The target is sulfiredoxin from Schizosaccharomyces pombe: MTSIHTGSNNNIVELDMSELIRPIPPVLDMNKVNSMMETMTGKTPPASCGLTSEDLEAGELPPVDVLTFKKSGKPYYFAFGGCHRLRAHDEAGRKKVRCKLVNCSPNTLRLYLGASANKFLDSD

The starting antibody Fv, numbered sequentially along each chain: VH: EVQLVQSGAEVKKPGSSVKVSCKASGYTSIFSLIHWVRQAPGQGLEWIGEISLFYGSTKYNQKFKDRATLTVDKSTSTAYMELSSLRSEDTAVYYCARSRMYFGSDAGLVWGQGTLVTVSS VL: DIQMTQSPSSVSASVGDRVTITCKASQSIFHYLAWYQQKPGKSPKLLIYKTYTRASGVPSRFSDSGSGTDFTLTISSLQPEDFATYFCQQFYGYPWTFGGGTKVEIK

Co-folded model of the target and the binder:
């Protein structure tokens, strides 16, 4: 999983998961998903799950890194990582997830999506 | 909203192949997973596999893995399902259905109109 | 594969009746279940899926309940347009699987 850093870690918002595009189908480790669900339901975070202490409180997982790109006045949200956290939220019946937003340029989007980005960027 | 339009009905002989198309239209249709599901006459629904319109990556039901091939044409947002070595029990209506390439609760399927494939000698 | 056991296979009912259809999954599928309506010669139509999301235009007489392994679709007051076959579908694990269907017929 690749984390996308911002110049500030304070651009954290709650988004509906239905707004998050996953360009590549996830490969999931369900033990990791189950551990994250236990954290979200108030159990102590497992030491081995890779969670940071940043923004951790009882029942919370770290925010998911999200690239945001505006096209024709509409924001698009891309999540290239955080698949285990997102699955755990969805299995727990949550609709919203904490996201750390990073604005991206067309060139940055091409870096993450490859040639597939051209079809999206060039379409009207 | 995304709409799915499938190719017309086909009559095939045993041992041949069939290729069914499914064109997705709509503003963000490229962010779609296209699933293929069949329904034999008077029978239930059977999932064949899925393909991403965006990347072309696939998952198959193991039952069909040796005979089914899912492909996409990204320029036309069209998915294809090819089934080879046809037998009479492959007679069914073949549906394409779309789920979004988004996380969360949008796994509910929107269905194409179906394509009847009849396999008879 | 996750097996979906749907019951009953058919039910005869009158307009105004309450109809209840059940699905059981062979393992926990959490909330990852969808219900479809299919009329003869037509493609399935999404009714509800278990994120409390009723599909657009689906009447409020259709409701669902359950989580884990046991799920129920209820039609609170059957209407003439509700005579159809109903399917549940799990979308928790691959391959995606469907219940065997419940045909709701005029008594």
């Amino acid at each position: 999983m690749t984390s996308i850093h911002t110049g500030s870690n304070n651009n954290i918002v709650e988004l509906d998961m239905s707004e998050l595009i996953r360009p590549i189908p996830p490969v999931l480790d369900m033990n990791k998903v189950n551990s994250m669900m236990e954290t979200m339901t108030g159990k102590t975070p497992p030491a081995s799950c890779g969670l940071t202490s940043e923004d951790l409180e009882a029942g919370e997982l770290p925010p998911v890194d999200v690239l945001t790109f505006k096209k024709s006045g509409k924001p698009y949200y891309f999540a290239f990582g955080g698949c285990h956290r997102l699955r755990a939220h969805d299995e727990a019946g949550r609709k919203k997830v904490r996201c750390k937003l990073v604005n991206c340029s067309p060139n940055t989007l091409r870096l993450y999506l490859g040639a597939s980005a051209n079809k999206f960027l060039d379409s009207d | 909203e995304v709409q799915l339009v499938q190719s017309g009905a086909e009559v095939k002989k045993p041992g041949s192949s069939v290729k069914v198309s499914c064109k997705a239209s709509g503003y963000t249709s490229i962010f779609s997973l296209i699933h293929w599901v069949r329904q034999a006459p008077g029978q239930g629904l059977e999932w064949i596999g899925e393909i991403s319109l965006f990347y072309g990556s696939t998952k198959y039901n193991q039952k069909f893995k040796d005979r089914a091939t899912l492909t996409v044409d990204k320029s036309t947002s069209t998915a294809y399902m090819e089934l080879s070595s046809l037998r009479s029990e492959d007679t069914a209506v073949y549906y394409c259905a779309r789920s979004r390439m988004y996380f969360g609760s949008d796994a509910g399927l929107v269905w194409g109109q179906g394509t009847l494939v009849t396999v008879s000698s | 594969d996750i097996q979906m056991t749907q019951s009953p296979s058919s039910v005869s009912a009158s307009v105004g009746d309450r109809v209840t259809i059940t699905c059981k999954a062979s393992q926990s599928i959490f909330h990852y279940l969808a219900w479809y309506q299919q009329k003869p010669g037509k493609s399935p139509k999404l009714l509800i899926y278990k994120t409390y999301t009723r599909a657009s235009g689906v009447p409020s007489r259709f409701s669902d309940s359950g989580s884990g392994t046991d799920f129920t679709l209820t039609i609170s007051s059957l209407q003439p347009e509700d005579f159809a076959t109903y399917f549940c579908q799990q979308f928790y694990g691959y391959p995606w699987t469907f219940g065997g269907g419940t045909k709701v017929e005029i008594k």

Every complex here is a computed model, and every binding outcome is a prediction rather than a measurement.

## Heavy-chain Thr28 and Phe54

Heavy-chain Thr28 rests against target Tyr76, while heavy-chain Phe54 lies on target Leu113 and Ser116, its backbone hydrogen-bonding to the serine. Is swapping Thr28 to Ile and Phe54 to Gln neutral for binding?

No, it is predicted to be detrimental, and the starting design remains the parent. The candidate cannot be placed reliably on the target. Polar glutamine may suit the leucine less than a ring does, but either swap could be responsible.

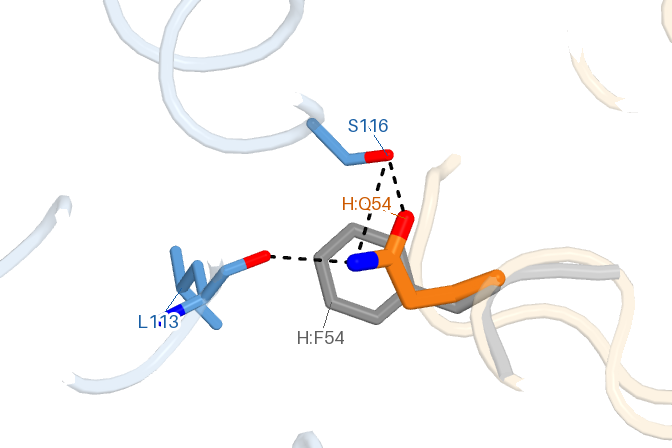
Heavy-chain Phe54 to Gln near target Leu113 and Ser116, with the parent overlaid on the new pose, the old side chain gray, the new orange and target residues blue. Only one of the repeated predictions is pictured each time, with dashes for its possible hydrogen bonds; the text follows the consensus of the predictions, so the two can differ.

## Heavy-chain Met101

Heavy-chain Met101 touches target Pro23 and pairs backbone to backbone with target Arg22. Is Met101 to Val an upgrade over the parent?

No, it is a predicted downgrade, and we drop it. The new contacts are uncertain. Valine, short and branched near the backbone, may fail to reach the proline or may disturb the pairing.

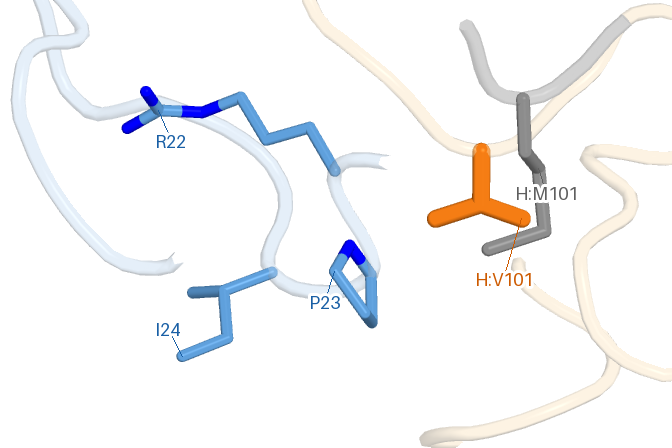
Heavy-chain Met101 to Val beside target Arg22, Pro23 and Ile24.

## Heavy-chain Leu109, light-chain Tyr32

Heavy-chain Leu109 has no steady target contact. Light-chain Tyr32 leans on target Asp90 and Glu91, hydrogen-bonding to the aspartate. Do Leu109 to Lys and Tyr32 to Phe give the target a stronger partner?

No, a weaker one is predicted, so the parent stays. No dependable pose emerges to explain why, though the lysine's charge might unsettle the antibody's own loop.

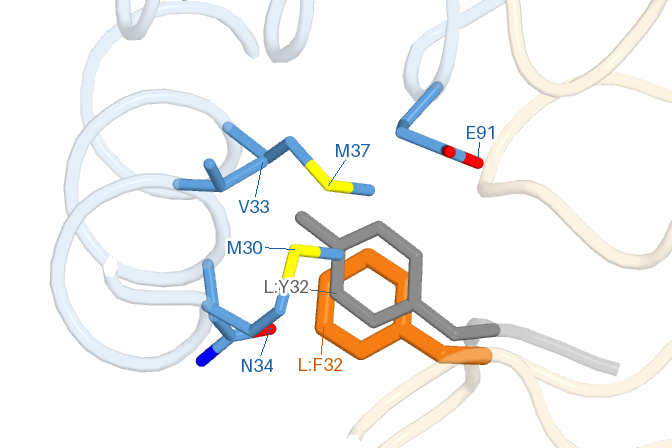
Light-chain Tyr32 to Phe, with the parent overlaid on the new pose, near target Met30, Met37 and Glu91.

## Heavy-chain Ser52

Heavy-chain Ser52 makes no lasting contact with the target. Would a candidate with Ser52 to Asp outcompete the parent?

Yes, the prediction is that it would, and it becomes the parent. Asp52 only grazes target Pro23, while heavy-chain Arg100 settles against target Ser18. These contacts explain little, so the benefit may be indirect.

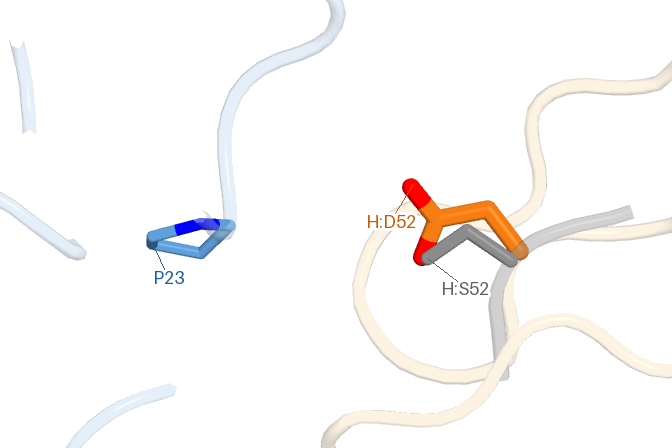
Heavy-chain Ser52 to Asp beside target Pro23.

## Heavy-chain Gly104, light-chain Tyr32

Heavy-chain Gly104 brushes target Asp90, and light-chain Tyr32 now hydrogen-bonds to both that residue and the backbone of target Glu91. With Gly104 to Ala and Tyr32 to Phe, is binding tightened or loosened?

Loosened, by the look of the model, and we keep the parent. Ala104 reaches target Leu86, and Phe32 lies along target Arg87, Asp90 and Glu91 without the hydrogen bonds. Heavy-chain Met101 also slides off target Pro23. Either the lost bonds or the rearranged loop could account for the decline.

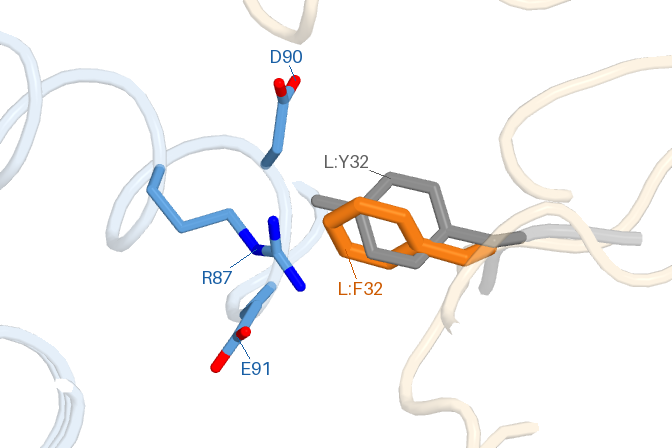
Light-chain Tyr32 to Phe beside target Arg87, Asp90 and Glu91.

## Heavy-chain Phe31 and Tyr55

Heavy-chain Phe31 nestles among target Ile21, Phe78, Leu113 and Phe120, and heavy-chain Tyr55 covers target Pro23. Which way does binding move with Phe31 to Tyr and Tyr55 to Glu?

Steeply downward in the prediction, so the parent stands. The pose is unreliable, but both swaps bring polar groups to greasy surfaces, where shedding their water would probably be costly.

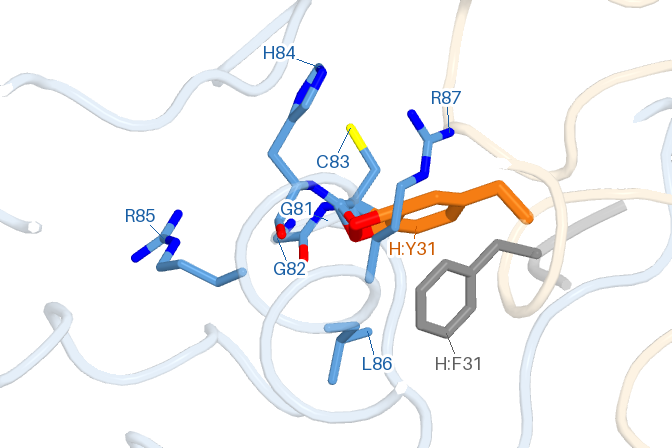
Heavy-chain Phe31 to Tyr, with the parent overlaid on the new pose, near target Gly81 through Arg87.

## Heavy-chain Phe103 and Gly104

Heavy-chain Phe103 rests on target Leu86, and neighboring Gly104 just reaches target Asp90. Is swapping Phe103 to Ala and Gly104 to Ala neutral?

No, the predicted benefit is large, and this candidate becomes the parent. Ala103 touches target Met17, Leu20 and Leu86, and Ala104 also meets Met17. Backbone hydrogen bonds now join heavy-chain Met101, Ala103 and Ala104 to target Arg22, Leu20 and Met17, respectively. Removing the ring may let the loop lie closer, while replacing glycine may stiffen it. Neither swap can claim the credit alone.

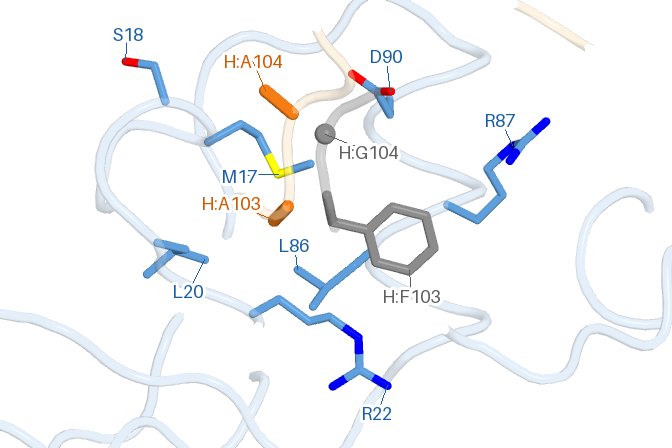
Heavy-chain Phe103 to Ala and Gly104 to Ala near target Met17, Leu20, Leu86 and Asp90.

## Heavy-chain Leu53, light-chain Tyr32

Heavy-chain Leu53 has no consistent partner on the target, while light-chain Tyr32 still hydrogen-bonds to target Asp90 and Glu91. Are Leu53 to Pro and Tyr32 to Phe an upgrade?

No, they are a severe predicted downgrade, and we discard them. There is no trustworthy pose to inspect. Proline restricts the backbone and might distort the loop carrying heavy-chain Phe54 and Tyr55.

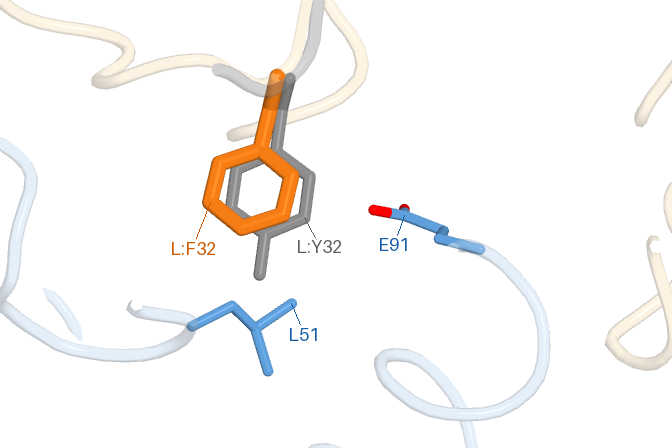
Light-chain Tyr32 to Phe, with the parent overlaid on the new pose, near target Leu51 and Glu91.

## Heavy-chain Tyr102, light-chain Tyr92

Heavy-chain Tyr102 spans target Ser18 through Ile21, and light-chain Tyr92 skims target Met30, Arg87 and Glu91. Do Tyr102 to Thr and Tyr92 to Arg make a stronger partner?

No, a roughly equivalent one is predicted, so the parent stays. Thr102 retains only target Ser18. Arg92 forms a salt bridge with target Glu91 but sits near the positive target Arg87, so attraction and repulsion may cancel.

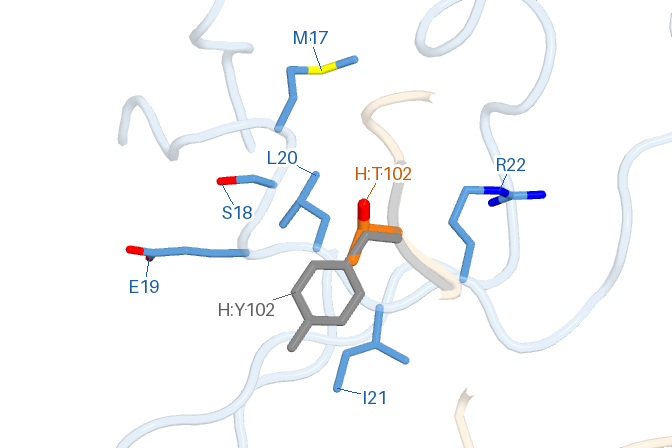
Heavy-chain Tyr102 to Thr beside target Met17 through Arg22.

## Heavy-chain Met101 and Ala104

Heavy-chain Met101 touches target Pro23 and bonds to the backbone of target Arg22, as heavy-chain Ala104 does to target Met17. Would a candidate with Met101 to Trp and Ala104 to Phe outcompete the parent?

No, it is expected to lose heavily, and we set it aside. Its placement is uncertain, but such bulky rings plausibly hold the loop too far out for backbone pairing.

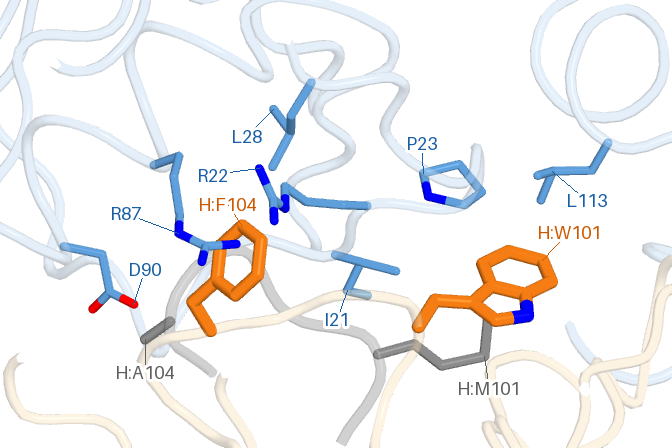
Heavy-chain Met101 to Trp and Ala104 to Phe near target Arg22, Pro23, Arg87 and Asp90.

## Heavy-chain Tyr102, light-chain Tyr32

Heavy-chain Tyr102 still covers target Ser18 through Ile21, and light-chain Tyr32 hydrogen-bonds to target Asp90 and Glu91. Do Tyr102 to Thr and Tyr32 to Phe tighten or loosen binding?

They tighten it in the model, giving us a new parent. Thr102 touches only target Ser18, and Phe32 stays against target Asp90 and Glu91 without hydrogen bonds. Heavy-chain Ala103 gains a backbone bond to target Met17, while heavy-chain Ile30 and Tyr55 reach target Lys119 and Ser116, respectively.

Trimming the side chains may let the antibody seat better. Every earlier candidate with Phe32 loses, and the one with Thr102 ties, so the accompanying swaps seem to matter.

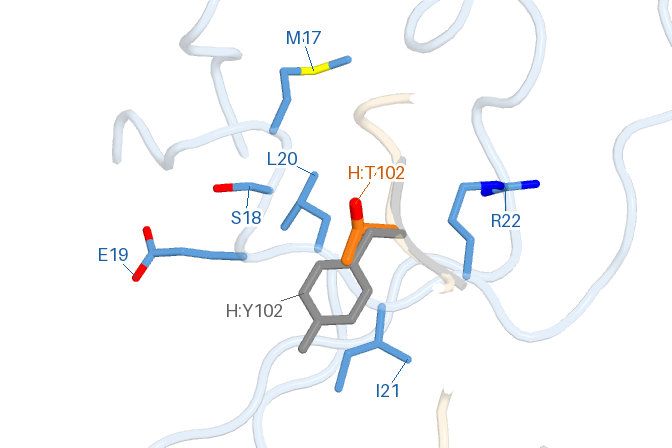
Heavy-chain Tyr102 to Thr alongside target Met17 through Arg22.

## Heavy-chain Arg100, light-chain Phe32

Heavy-chain Arg100 grazes target Ser18, and light-chain Phe32 lies across target Asp90 and Glu91. Which way does binding move with Arg100 to Gln and Phe32 to Asn?

Sharply downward, as computed, so we keep the parent. Gln100 still grazes the serine. Asn32 hydrogen-bonds to target Glu91 but gives up the ring's packing, and heavy-chain Ile30 leaves target Lys119 and Phe120. The ring may help seat the antibody, although losing arginine's charge could also matter.

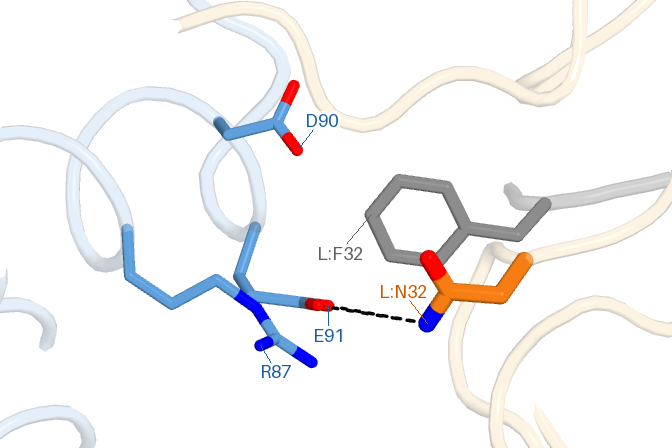
Light-chain Phe32 to Asn beside target Arg87, Asp90 and Glu91.

## Heavy-chain Met101, light-chain Phe30

Heavy-chain Met101 still engages target Arg22 and Pro23, and light-chain Phe30 rests on target Met37 and Glu91. Is swapping Met101 to Gln and Phe30 to Asn neutral?

Yes, it is predicted to be about neutral, and the parent stays. Glutamine, long and flexible like methionine, preserves the contacts at 101. Asn30 hydrogen-bonds to the side chain and backbone of target Glu91, perhaps repaying the lost packing.

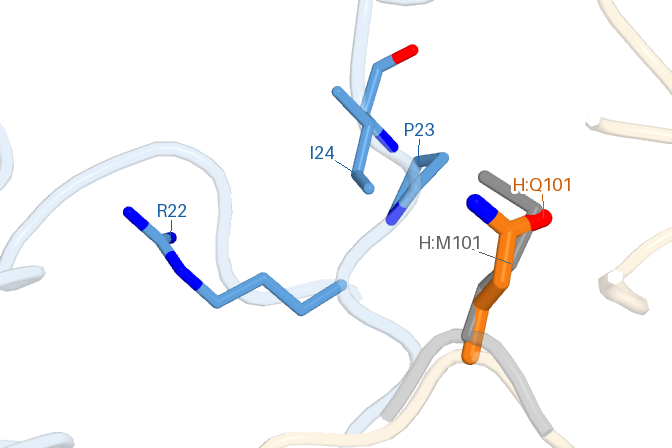
Heavy-chain Met101 to Gln beside target Arg22, Pro23 and Ile24.

## Heavy-chain Thr102

Heavy-chain Thr102 touches target Ser18. Is Thr102 to Ile an upgrade?

No, it is a predicted sideways move, and we do not keep it. Ile102 adds contact with target Leu20, but heavy-chain Ala103 and Ala104 lose their backbone bonds to target Met17. The gain and loss may balance.

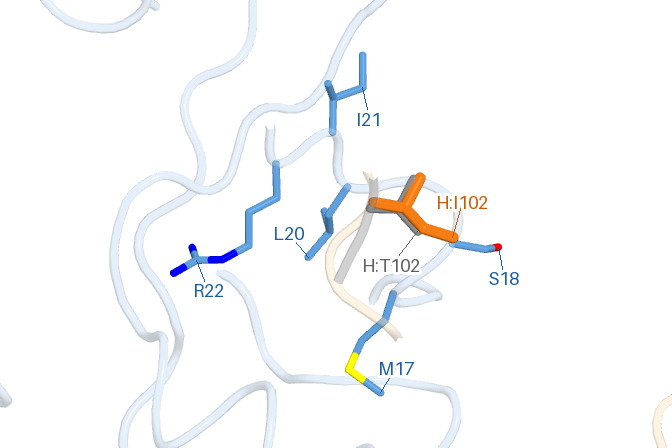
Heavy-chain Thr102 to Ile near target Met17, Ser18 and Leu20.

## What does sulfiredoxin want?

The best design overall carries heavy-chain Ser52 to Asp, Tyr102 to Thr, Phe103 to Ala and Gly104 to Ala, plus light-chain Tyr32 to Phe. It is predicted to bind far better than the start, with moderate confidence in the modeled interface.

Its sequence: VH: EVQLVQSGAEVKKPGSSVKVSCKASGYTSIFSLIHWVRQAPGQGLEWIGEIDLFYGSTKYNQKFKDRATLTVDKSTSTAYMELSSLRSEDTAVYYCARSRMTAASDAGLVWGQGTLVTVSS VL: DIQMTQSPSSVSASVGDRVTITCKASQSIFHFLAWYQQKPGKSPKLLIYKTYTRASGVPSRFSDSGSGTDFTLTISSLQPEDFATYFCQQFYGYPWTFGGGTKVEIK

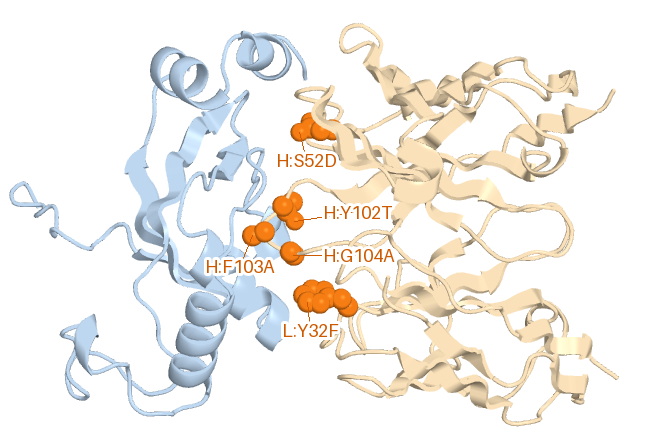
The final complex, with the target pale blue, the antibody pale orange and the swapped side chains as orange spheres.

The predictions favor a heavy-chain loop that pairs with the backbone of target Met17, Leu20 and Arg22. They prefer alanines together at heavy-chain 103 and 104 and a long, flexible side chain at 101, while 102 accepts threonine or isoleucine. Aspartate at heavy-chain 52 helps for unclear reasons.

Heavy-chain Ile30, Phe31, Phe54 and Tyr55 cover the greasy surface around target Ile21, Pro23, Phe78, Leu113 and Phe120, where hydrophobic and aromatic side chains appear preferred. A ring also seems favored at light-chain 32, against target Asp90 and Glu91, with light-chain Lys50 and heavy-chain Ser105 supplying polar partners for that aspartate.

The predictions discourage valine at heavy-chain 101. On the less certain evidence of paired swaps, they also discourage bulky rings at heavy-chain 101 and 104, proline at 53, and added polarity at 31, 54 and 55.